The binder covers a surface of beta strands and neighbouring loops on the target, an arrestin-like N-terminal domain-containing protein from an uncultured archaeon. Valines and isoleucines lie there among glutamate, lysine and arginine side chains. Every structure and change in binding described here is computed, and none is measured.

Target sequence: MNILEPGGTLDIGLKKDSFMPGEMLKGRVKLILDKPVKARRFLISLIGEEWVDVSCGSGKSQRAKKEEIKIHGDEIELSGETVYDLVEKDFEFKIPEDAPPTIEGNGAGLRWFLHAKLDISMGRDKNARRELFVY

Starting binder, an 86-residue minibinder: MSKREEVIEELTEDFIKFAKENFGKEVDREEVKKLFEENLENMPISYASAVYAFAKVLKMLGLDFDDEEFDEFKDMIMALMKAIKQ

This is the structural model for those sequences.
């Protein structure tokens, strides 16, 4: 059983990383594998999520408590079931008109990112993530 | 009263109940309200920022919470935020 991602690269290309609500995000994803891999599908997602990280307990019993909640999820299937080796795909997402802005707090925040995934039939998926900033 | 002020009032109300129920503490409403205003001053109020502020105000008042108490106020704040959207 392969416990690691297959070798190669998965890159999410953008001209800029910052967007306004309602703006079109256009990008290009490039997948290069060291060896051909059978996968169910090749996906790209636009994800918005809130996160919080606080300390529980006191003194020596203090520990981190982390929570996340997805506030947006939009997914595109770039390609279906096949043997993957080298692929490039254009994609676009509309930043929701009501998108809350990115919050980069200390202990709480709201983040936007793209997540590319090659959904591999047997073995670990190949993943890439790219952070965005929404005003 | 603005929507932001409404949320802070509701957070303060929930905090007072939580402090009494979980710690047996009577806390001053105006003091708690000011602490929320301070901890949210530079942030939009969202589920995450509200949970963070709640936790921070508890710590500032010396009310140390455990995992179960965190889960309780986290869920309470989720319910509050959902109610406000209606």
């Amino acid at each position: 059983m392969n416990i690691l991602e297959p070798g190669g690269t998965l890159d999410i290309g953008l001209k800029k990383d910052s967007f306004m609500p309602g703006e079109m995000l256009k990008g290009r994803v490039k997948l290069i594998l060291d060896k051909p891999v059978k996968a169910r599908r090749f996906l790209i997602s636009l994800i918005g999520e809130e996160w919080v990280d606080v300390s529980c307990g006191s003194g020596k019993s203090q520990r981190a408590k982390k929570e996340e909640i997805k506030i947006h999820g939009d997914e595109i299937e770039l390609s279906g079931e096949t043997v993957y080796d080298l692929v490039e795909k254009d994609f676009e997402f509309k930043i929701p008109e009501d998108a809350p802005p990115t919050i980069e707090g200390n202990g709480a925040g709201l983040r936007w990112f793209l997540h590319a995934k090659l959904d591999i039939s047997m073995g670990r998926d190949k993943n890439a993530r790219r952070e965005l900033f929404v005003y | 009263m603005s929507k932001r002020e409404e949320v802070i009032e509701e957070l303060t109300e929930d905090f007072i109940k939580f402090a009494k129920e979980n710690f047996g503490k009577e806390v001053d409403r105006e003091e708690v309200k000011k602490l929320f205003e301070e901890n949210l001053e530079n942030m939009p109020i969202s589920y995450a920022s509200a949970v963070y502020a709640f936790a921070k105000v508890l710590k500032m008042l010396g009310l140390d919470f455990d995992d179960e108490e965190f889960d309780e106020f986290k869920d309470m704040i989720m319910a509050l935020m959902k109610a406000i959207k209606q």

The binder meets this surface with helices 3 and 4 and adjoining loops, reaching the target's strand from Glu50 to Cys56, the stretch from Arg63 to Ile69, and the region from Ile103 to Ala108. All substitutions are in the binder. Each mutant is made from, and compared with, the best design so far, called the baseline.

## Mutant 1

Against the baseline, the S46D, A55K, D71N mutant is predicted to lose heavily on affinity. It has no reliable pose, so explanations rest on the old contacts. Binder Ser46 hydrogen-bonds to target Glu50, which an aspartate would probably repel. Lysine may crowd target Val54, where binder Ala55 sits, and Asn71 cannot keep the salt bridge to target Lys65.

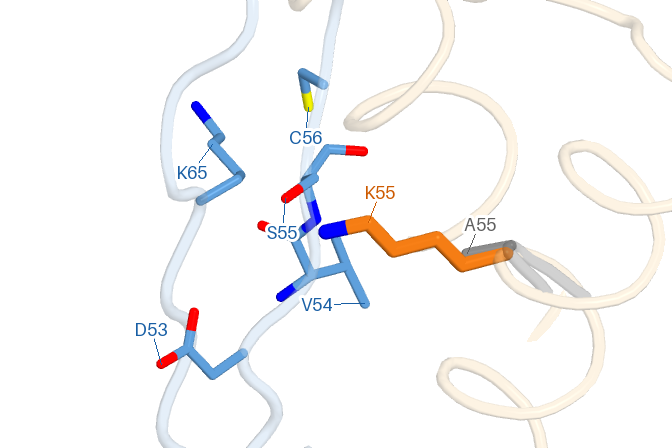
A55K, laid onto the baseline pose near target Val54 and Cys56, with the old side chain gray, the new one orange and target residues blue. These views use one predicted model apiece and draw its polar contacts as dashes; only those that persist from model to model count as bonds in the text.

## Mutant 2

It seems from the prediction that Y47H, Y52F and F65S make binding far weaker. The complex cannot be modelled confidently. In the baseline, binder Tyr47 rests on target Ile69, Tyr52 hydrogen-bonds to the backbone of target Asn106, and Phe65 covers target Val54 to Cys56. Losing a hydroxyl and much hydrophobic surface together could explain the result.

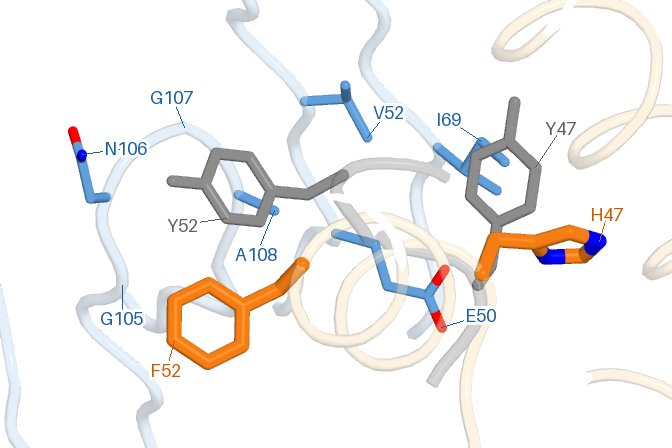
Y52F and Y47H, with target Glu50, Ile69 and Asn106 to Ala108.

## Mutant 3

S46A, S49V and V51I together appear highly detrimental to predicted binding. No dependable pose emerges. Alanine at binder position 46 cannot donate the side-chain hydrogen bond to target Glu50. The other substitutions add bulk where binder Ser49 grazes target Ala108 and Val51 meets target Val52, but their shares cannot be separated.

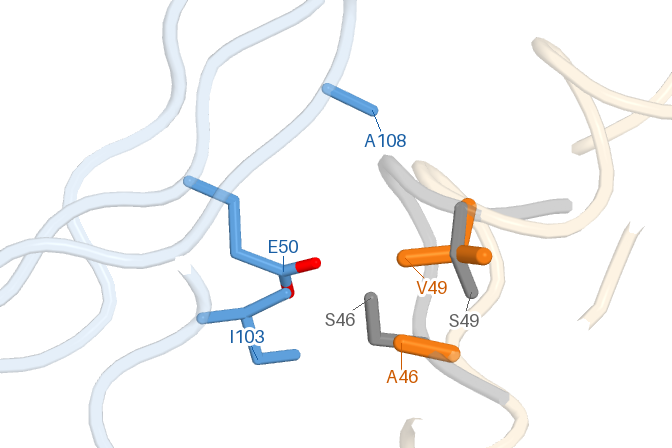
S46A and S49V, laid onto the baseline pose near target Glu50, Ile103 and Ala108.

## Mutant 4

Against the baseline, the S46T, D66T, F70L mutant wins on predicted affinity, and all three substitutions are carried forward. Binder Thr46 keeps the hydrogen bond to target Glu50 and also packs against it, plausibly through its extra methyl group. Thr66, like the aspartate before it, is only at the margin.

Binder Leu70 still covers target Val54, Cys56 and Lys65 but leaves Glu67. Binder Tyr47 now packs against and hydrogen-bonds to that glutamate, giving up its backbone bond to target Glu50. The gain belongs to the combination.

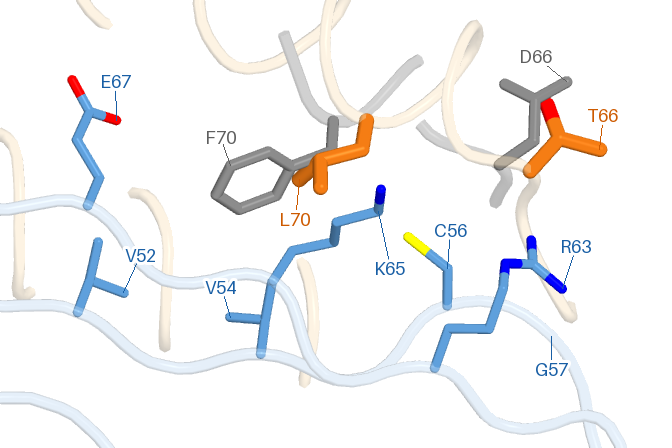
F70L and D66T, with target Val54, Cys56, Arg63, Lys65 and Glu67.

## Mutant 5

The P44V, A55Y, F65L mutant seems, in the model, to bind much less strongly than the baseline. Its placement is uncertain. Binder Pro44 lies against target Ile103 and may stiffen its own loop. Tyrosine may be too large for the spot Ala55 occupies on target Val54, while leucine replaces the flat ring lying on target Ser55 and Cys56.

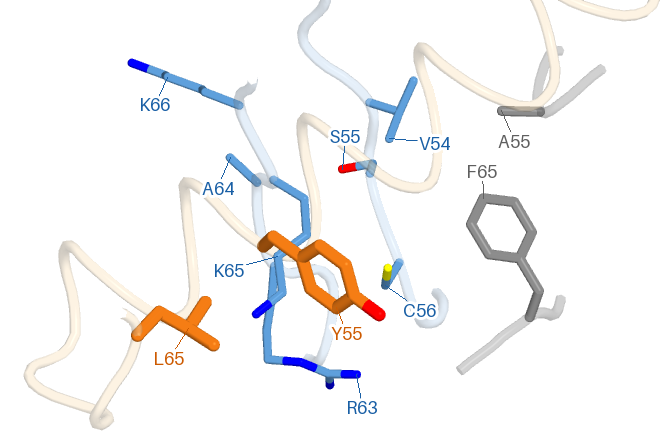
F65L and A55Y, laid onto the baseline pose near target Val54 to Cys56 and Lys65.

## Mutant 6

K59V, D64L and F65L appear very damaging to computed binding. No trustworthy complex is found. All three positions face the end of the target's strand: binder Lys59 hydrogen-bonds to the backbone of Gly57, Asp64 touches Ser58, and Phe65 pairs its backbone with Gly57. Valine cannot supply the lysine's bond, which may help loosen this end.

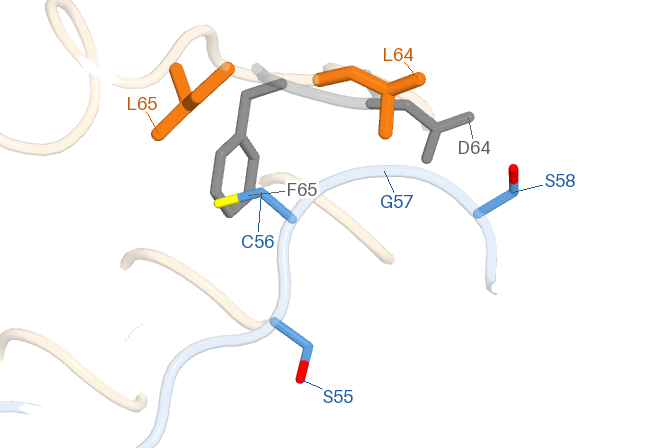
F65L and D64L, with target Ser55 to Ser58.

## Mutant 7

Against the baseline, the M43K, D64N, F65L mutant is expected to lose a great deal of affinity. Its pose is unresolved. Lysine puts a charge where binder Met43 packs on target Ala108, whereas asparagine is a mild change beside target Ser58. F65L recurs in these losses, making it a suspect, although it is never tested alone.

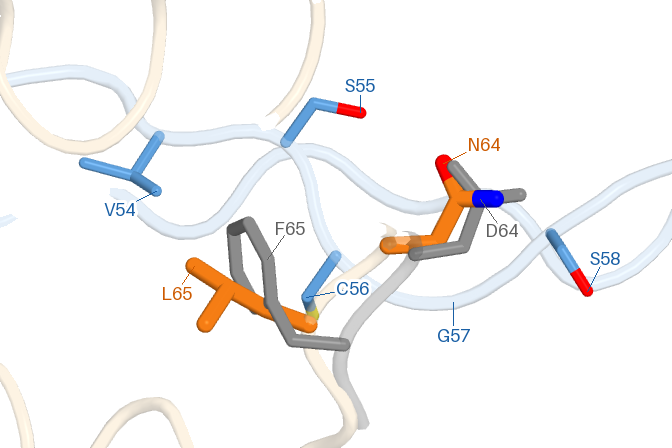
F65L and D64N, with target Val54 to Ser58.

## Mutant 8

It seems that the L40F, T46S, K59D mutant binds less strongly than the baseline in the prediction. Binder Ser46 keeps the hydrogen bond to target Glu50 but lacks threonine's packing. Asp59 cannot donate lysine's bond to the backbone of target Gly57 and loses steady contact. Either loss could matter, while position 40 stays off the interface.

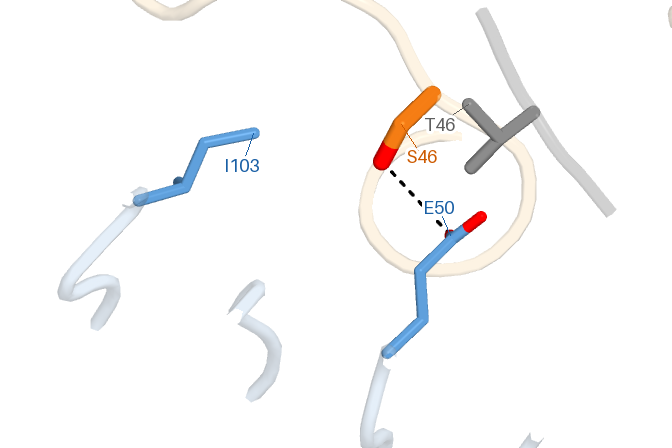
T46S, with target Glu50 and Ile103.

## Mutant 9

S49N, Y52V and F65L appear strongly detrimental to modelled binding. The binder finds no convincing position. Valine probably cannot cover target Gly107 and Ala108 as the ring of binder Tyr52 does, and Asn49 adds bulk close to the same target alanine. The recurring F65L further clouds the cause.

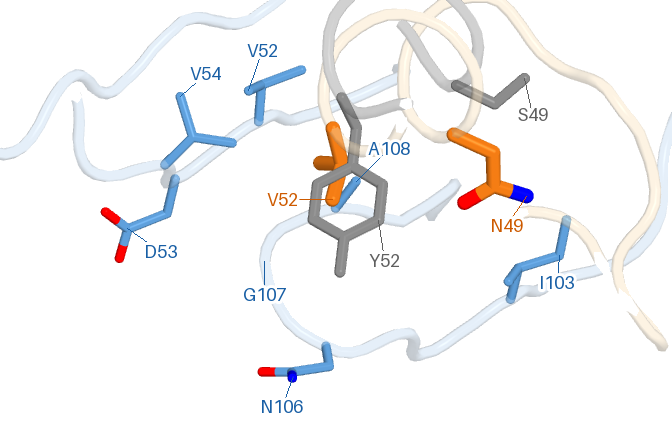
Y52V and S49N, with target Val52, Ile103 and Asn106 to Ala108.

## Mutant 10

Against the baseline, the M43Y, V51L, L70V mutant loses badly on predicted affinity. Binder Tyr43 touches target Ile103 instead of Ala108, Leu51 stays on target Val52, and the shorter Val70 no longer reaches target Cys56. Binder Tyr47 also leaves target Glu67, and binder Asp67 loses a salt bridge to target Lys65. New packing elsewhere apparently fails to compensate.

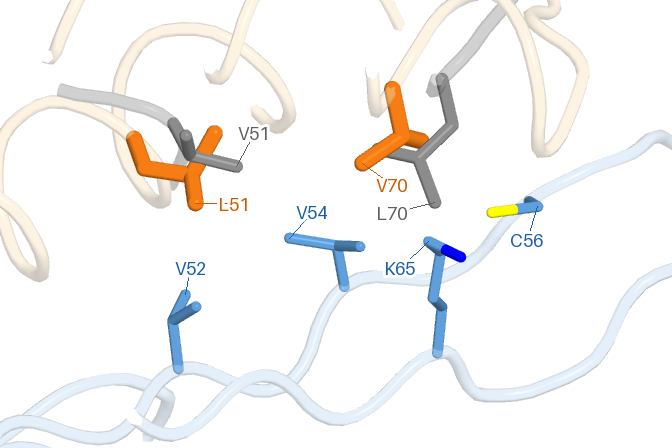
L70V and V51L, with target Val52, Val54, Cys56 and Lys65.

## Mutant 11

The S49Y, D64F, F65Q mutant seems to bind far more weakly than the baseline, by computation. There is no credible pose to inspect. Tyrosine may not fit where binder Ser49 skims target Ala108. Glutamine puts a polar group over target Ser55 and Cys56, and the new ring at binder position 64 evidently does not rescue the design.

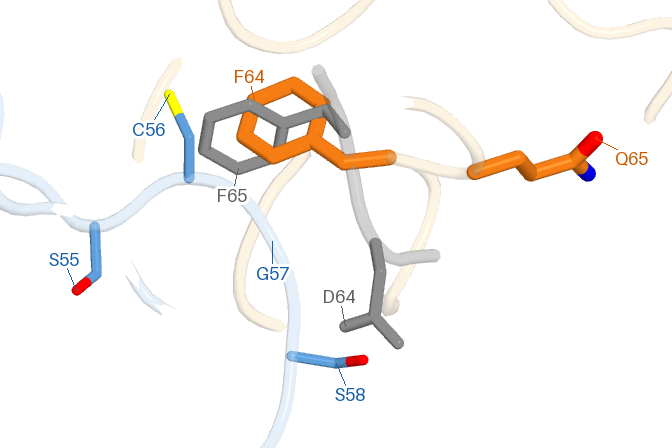
F65Q and D64F, laid onto the baseline pose near target Ser55 to Ser58.

## Mutant 12

V51I, V57T and L70F appear beneficial to predicted binding, and this mutant becomes the baseline. Binder Ile51 offers a larger hydrophobic side chain to target Val52, while position 57 remains without steady contact. The restored Phe70 spans target Val54, Lys65 and Glu67, giving up Cys56.

Binder Tyr47 moves from target Glu67 back to Glu50, regaining its backbone bond. Binder Phe65 picks up target Val54, although Thr46 loses its packing on Glu50. A snugger fit along the target's valines may explain the gain. Leucine and phenylalanine at position 70 have now each featured in an improvement, so neither is shown to be superior.

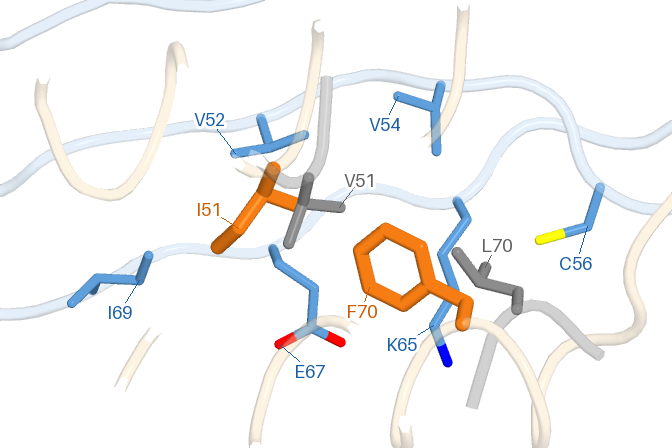
L70F and V51I, with target Val52, Val54, Lys65 and Glu67.

## Mutant 13

Against the baseline, the A55G, F70Y, M78R mutant is predicted to lose on affinity. Binder Tyr70 adds a hydrogen bond to target Glu67 and packing on Cys56. However, Gly55 loses target Val54, Arg78 loses target Ile69, and binder Asp67 replaces Asp71 in the salt bridge to target Lys65. The lost hydrophobic contacts, perhaps with glycine's weakening of the helix, probably outweigh the new bond.

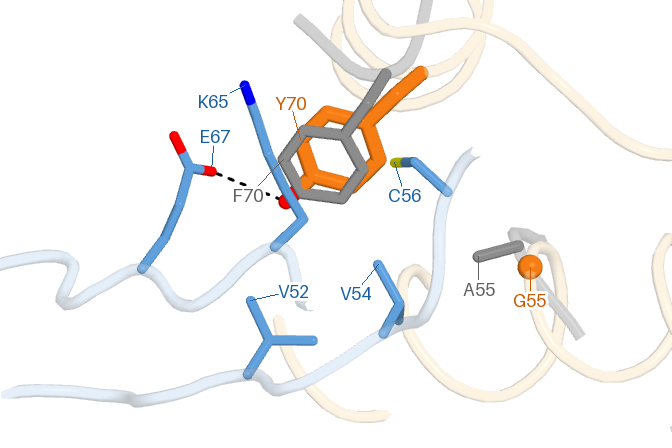
F70Y and A55G, with target Val54, Cys56, Lys65 and Glu67.

## Mutant 14

It seems that A48S, D64L and D67Q leave predicted binding weaker than the baseline's. Binder Ser48 keeps alanine's contacts and adds hydrogen bonds to target Glu50 and the backbone of Gly109. Leu64 loses target Gly57, and Gln67 trades a salt bridge with target Arg63 for packing on Cys56. That lost charge pair may be costly, and the new bonds may merely replace bonds to water.

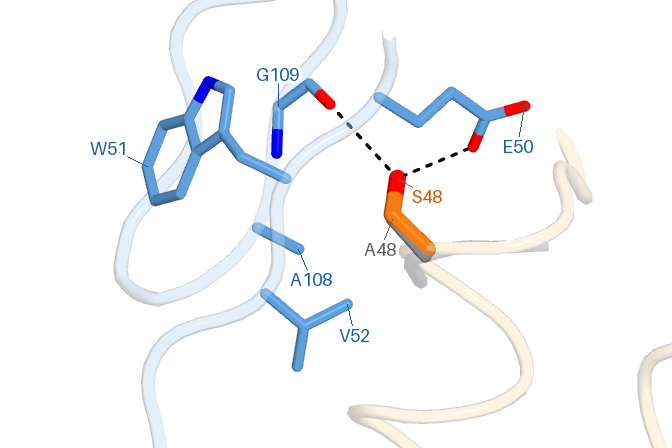
A48S, with target Glu50, Ala108 and Gly109.

## Mutant 15

Y52W, D64S and F65I appear inconsequential for predicted binding, and the baseline stays. Binder Trp52 covers target Gly107 and Ala108 just as tyrosine does, and Ser64 still touches target Ser58. Ile65 loses target Val54 and Ser55 but keeps Cys56 and the backbone bond to Gly57. A ring at binder position 65 is therefore dispensable in this combination. The contacts do not explain why isoleucine is tolerated when every F65L mutant fares poorly.

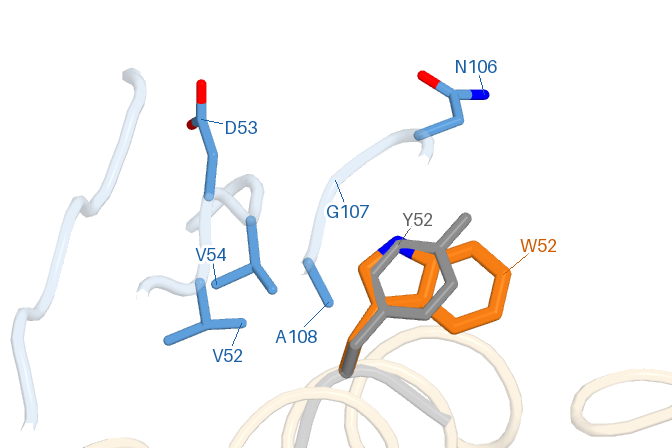
Y52W, with target Val52 and Asn106 to Ala108.

## Mutant 16

Against the baseline, the V7I, T46S, D64E mutant loses on computed affinity. Binder position 7 is away from the interface, and Ser46 keeps the hydrogen bond to target Glu50. Glu64 no longer touches target Gly57, and binder Phe65 slips off target Ser55. These small changes explain little, but both T46S mutants lose, hinting at a preference for threonine.

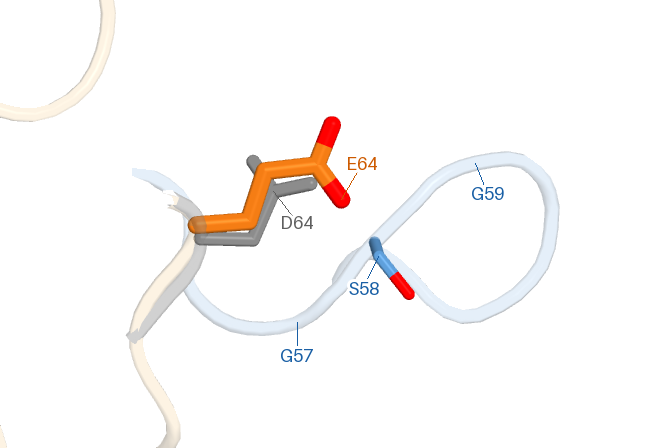
D64E, with target Gly57, Ser58 and Gly59.

## Mutant 17

The T46R, A55T, D64Y mutant seems to bind much less strongly than the baseline in the model. Binder Arg46 forms a salt bridge with target Glu50 and reaches Pro100 and Leu110, while Thr55 and Tyr64 keep their predecessors' partners. Binder Phe65, though, comes off target Val54 and Ser55. The added bulk may disturb the fit along the strand, although the contacts hardly account for so large a loss.

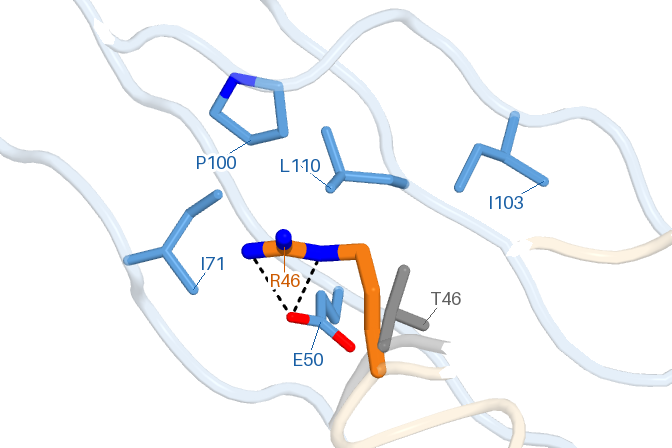
T46R, with target Glu50, Pro100, Ile103 and Leu110.

## What the target wants

The best design is mutant 12, predicted to bind far better than the start, with a confidently modelled interface. It carries S46T, V51I, V57T and D66T, with Phe70 restored.

Final binder: MSKREEVIEELTEDFIKFAKENFGKEVDREEVKKLFEENLENMPITYASAIYAFAKTLKMLGLDFTDEEFDEFKDMIMALMKAIKQ

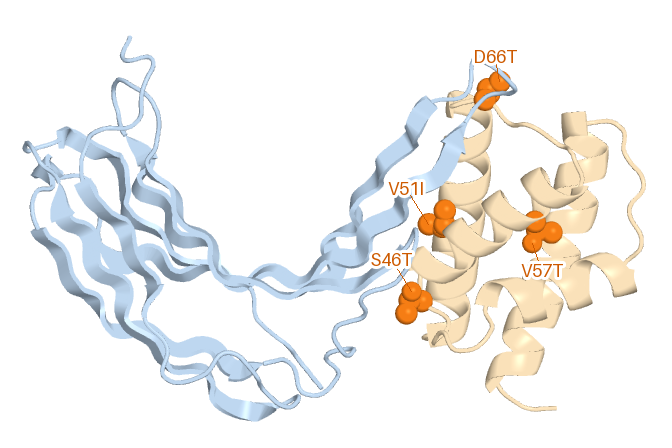
The final complex, with the target pale blue, the binder pale orange and side chains that differ from the start as orange spheres.

Because substitutions always come in groups, these preferences are inferences. At target Glu50, the predictions favor a small hydroxyl side chain at binder position 46, preferably threonine, supported by backbone bonds from Tyr47 and Ala48. Along the target's strands they favor hydrophobic cover: binder Ile51 on Val52, a compact Ala55 and phenylalanine or leucine at 70 on Val54, and Tyr47 and Met78 on Ile69. Binder Pro44 rests on target Ile103, and tyrosine or tryptophan at 52 suits target Gly107 and Ala108.

At the strand's end, the predictions favor phenylalanine, or possibly isoleucine, at binder position 65, with its backbone bonded to target Gly57 and binder Lys59 donating a bond alongside. Complementary charges complete the interface: binder Asp67 with target Arg63, Asp71 with target Lys65, and Lys74 with target Glu67.

The predictions discourage enlarging binder Ser49, replacing Ala55 or Lys59, putting leucine or a polar residue at 65, and placing a charge at 46. They also give no support to adding hydrogen bonds at the expense of existing packing or salt bridges.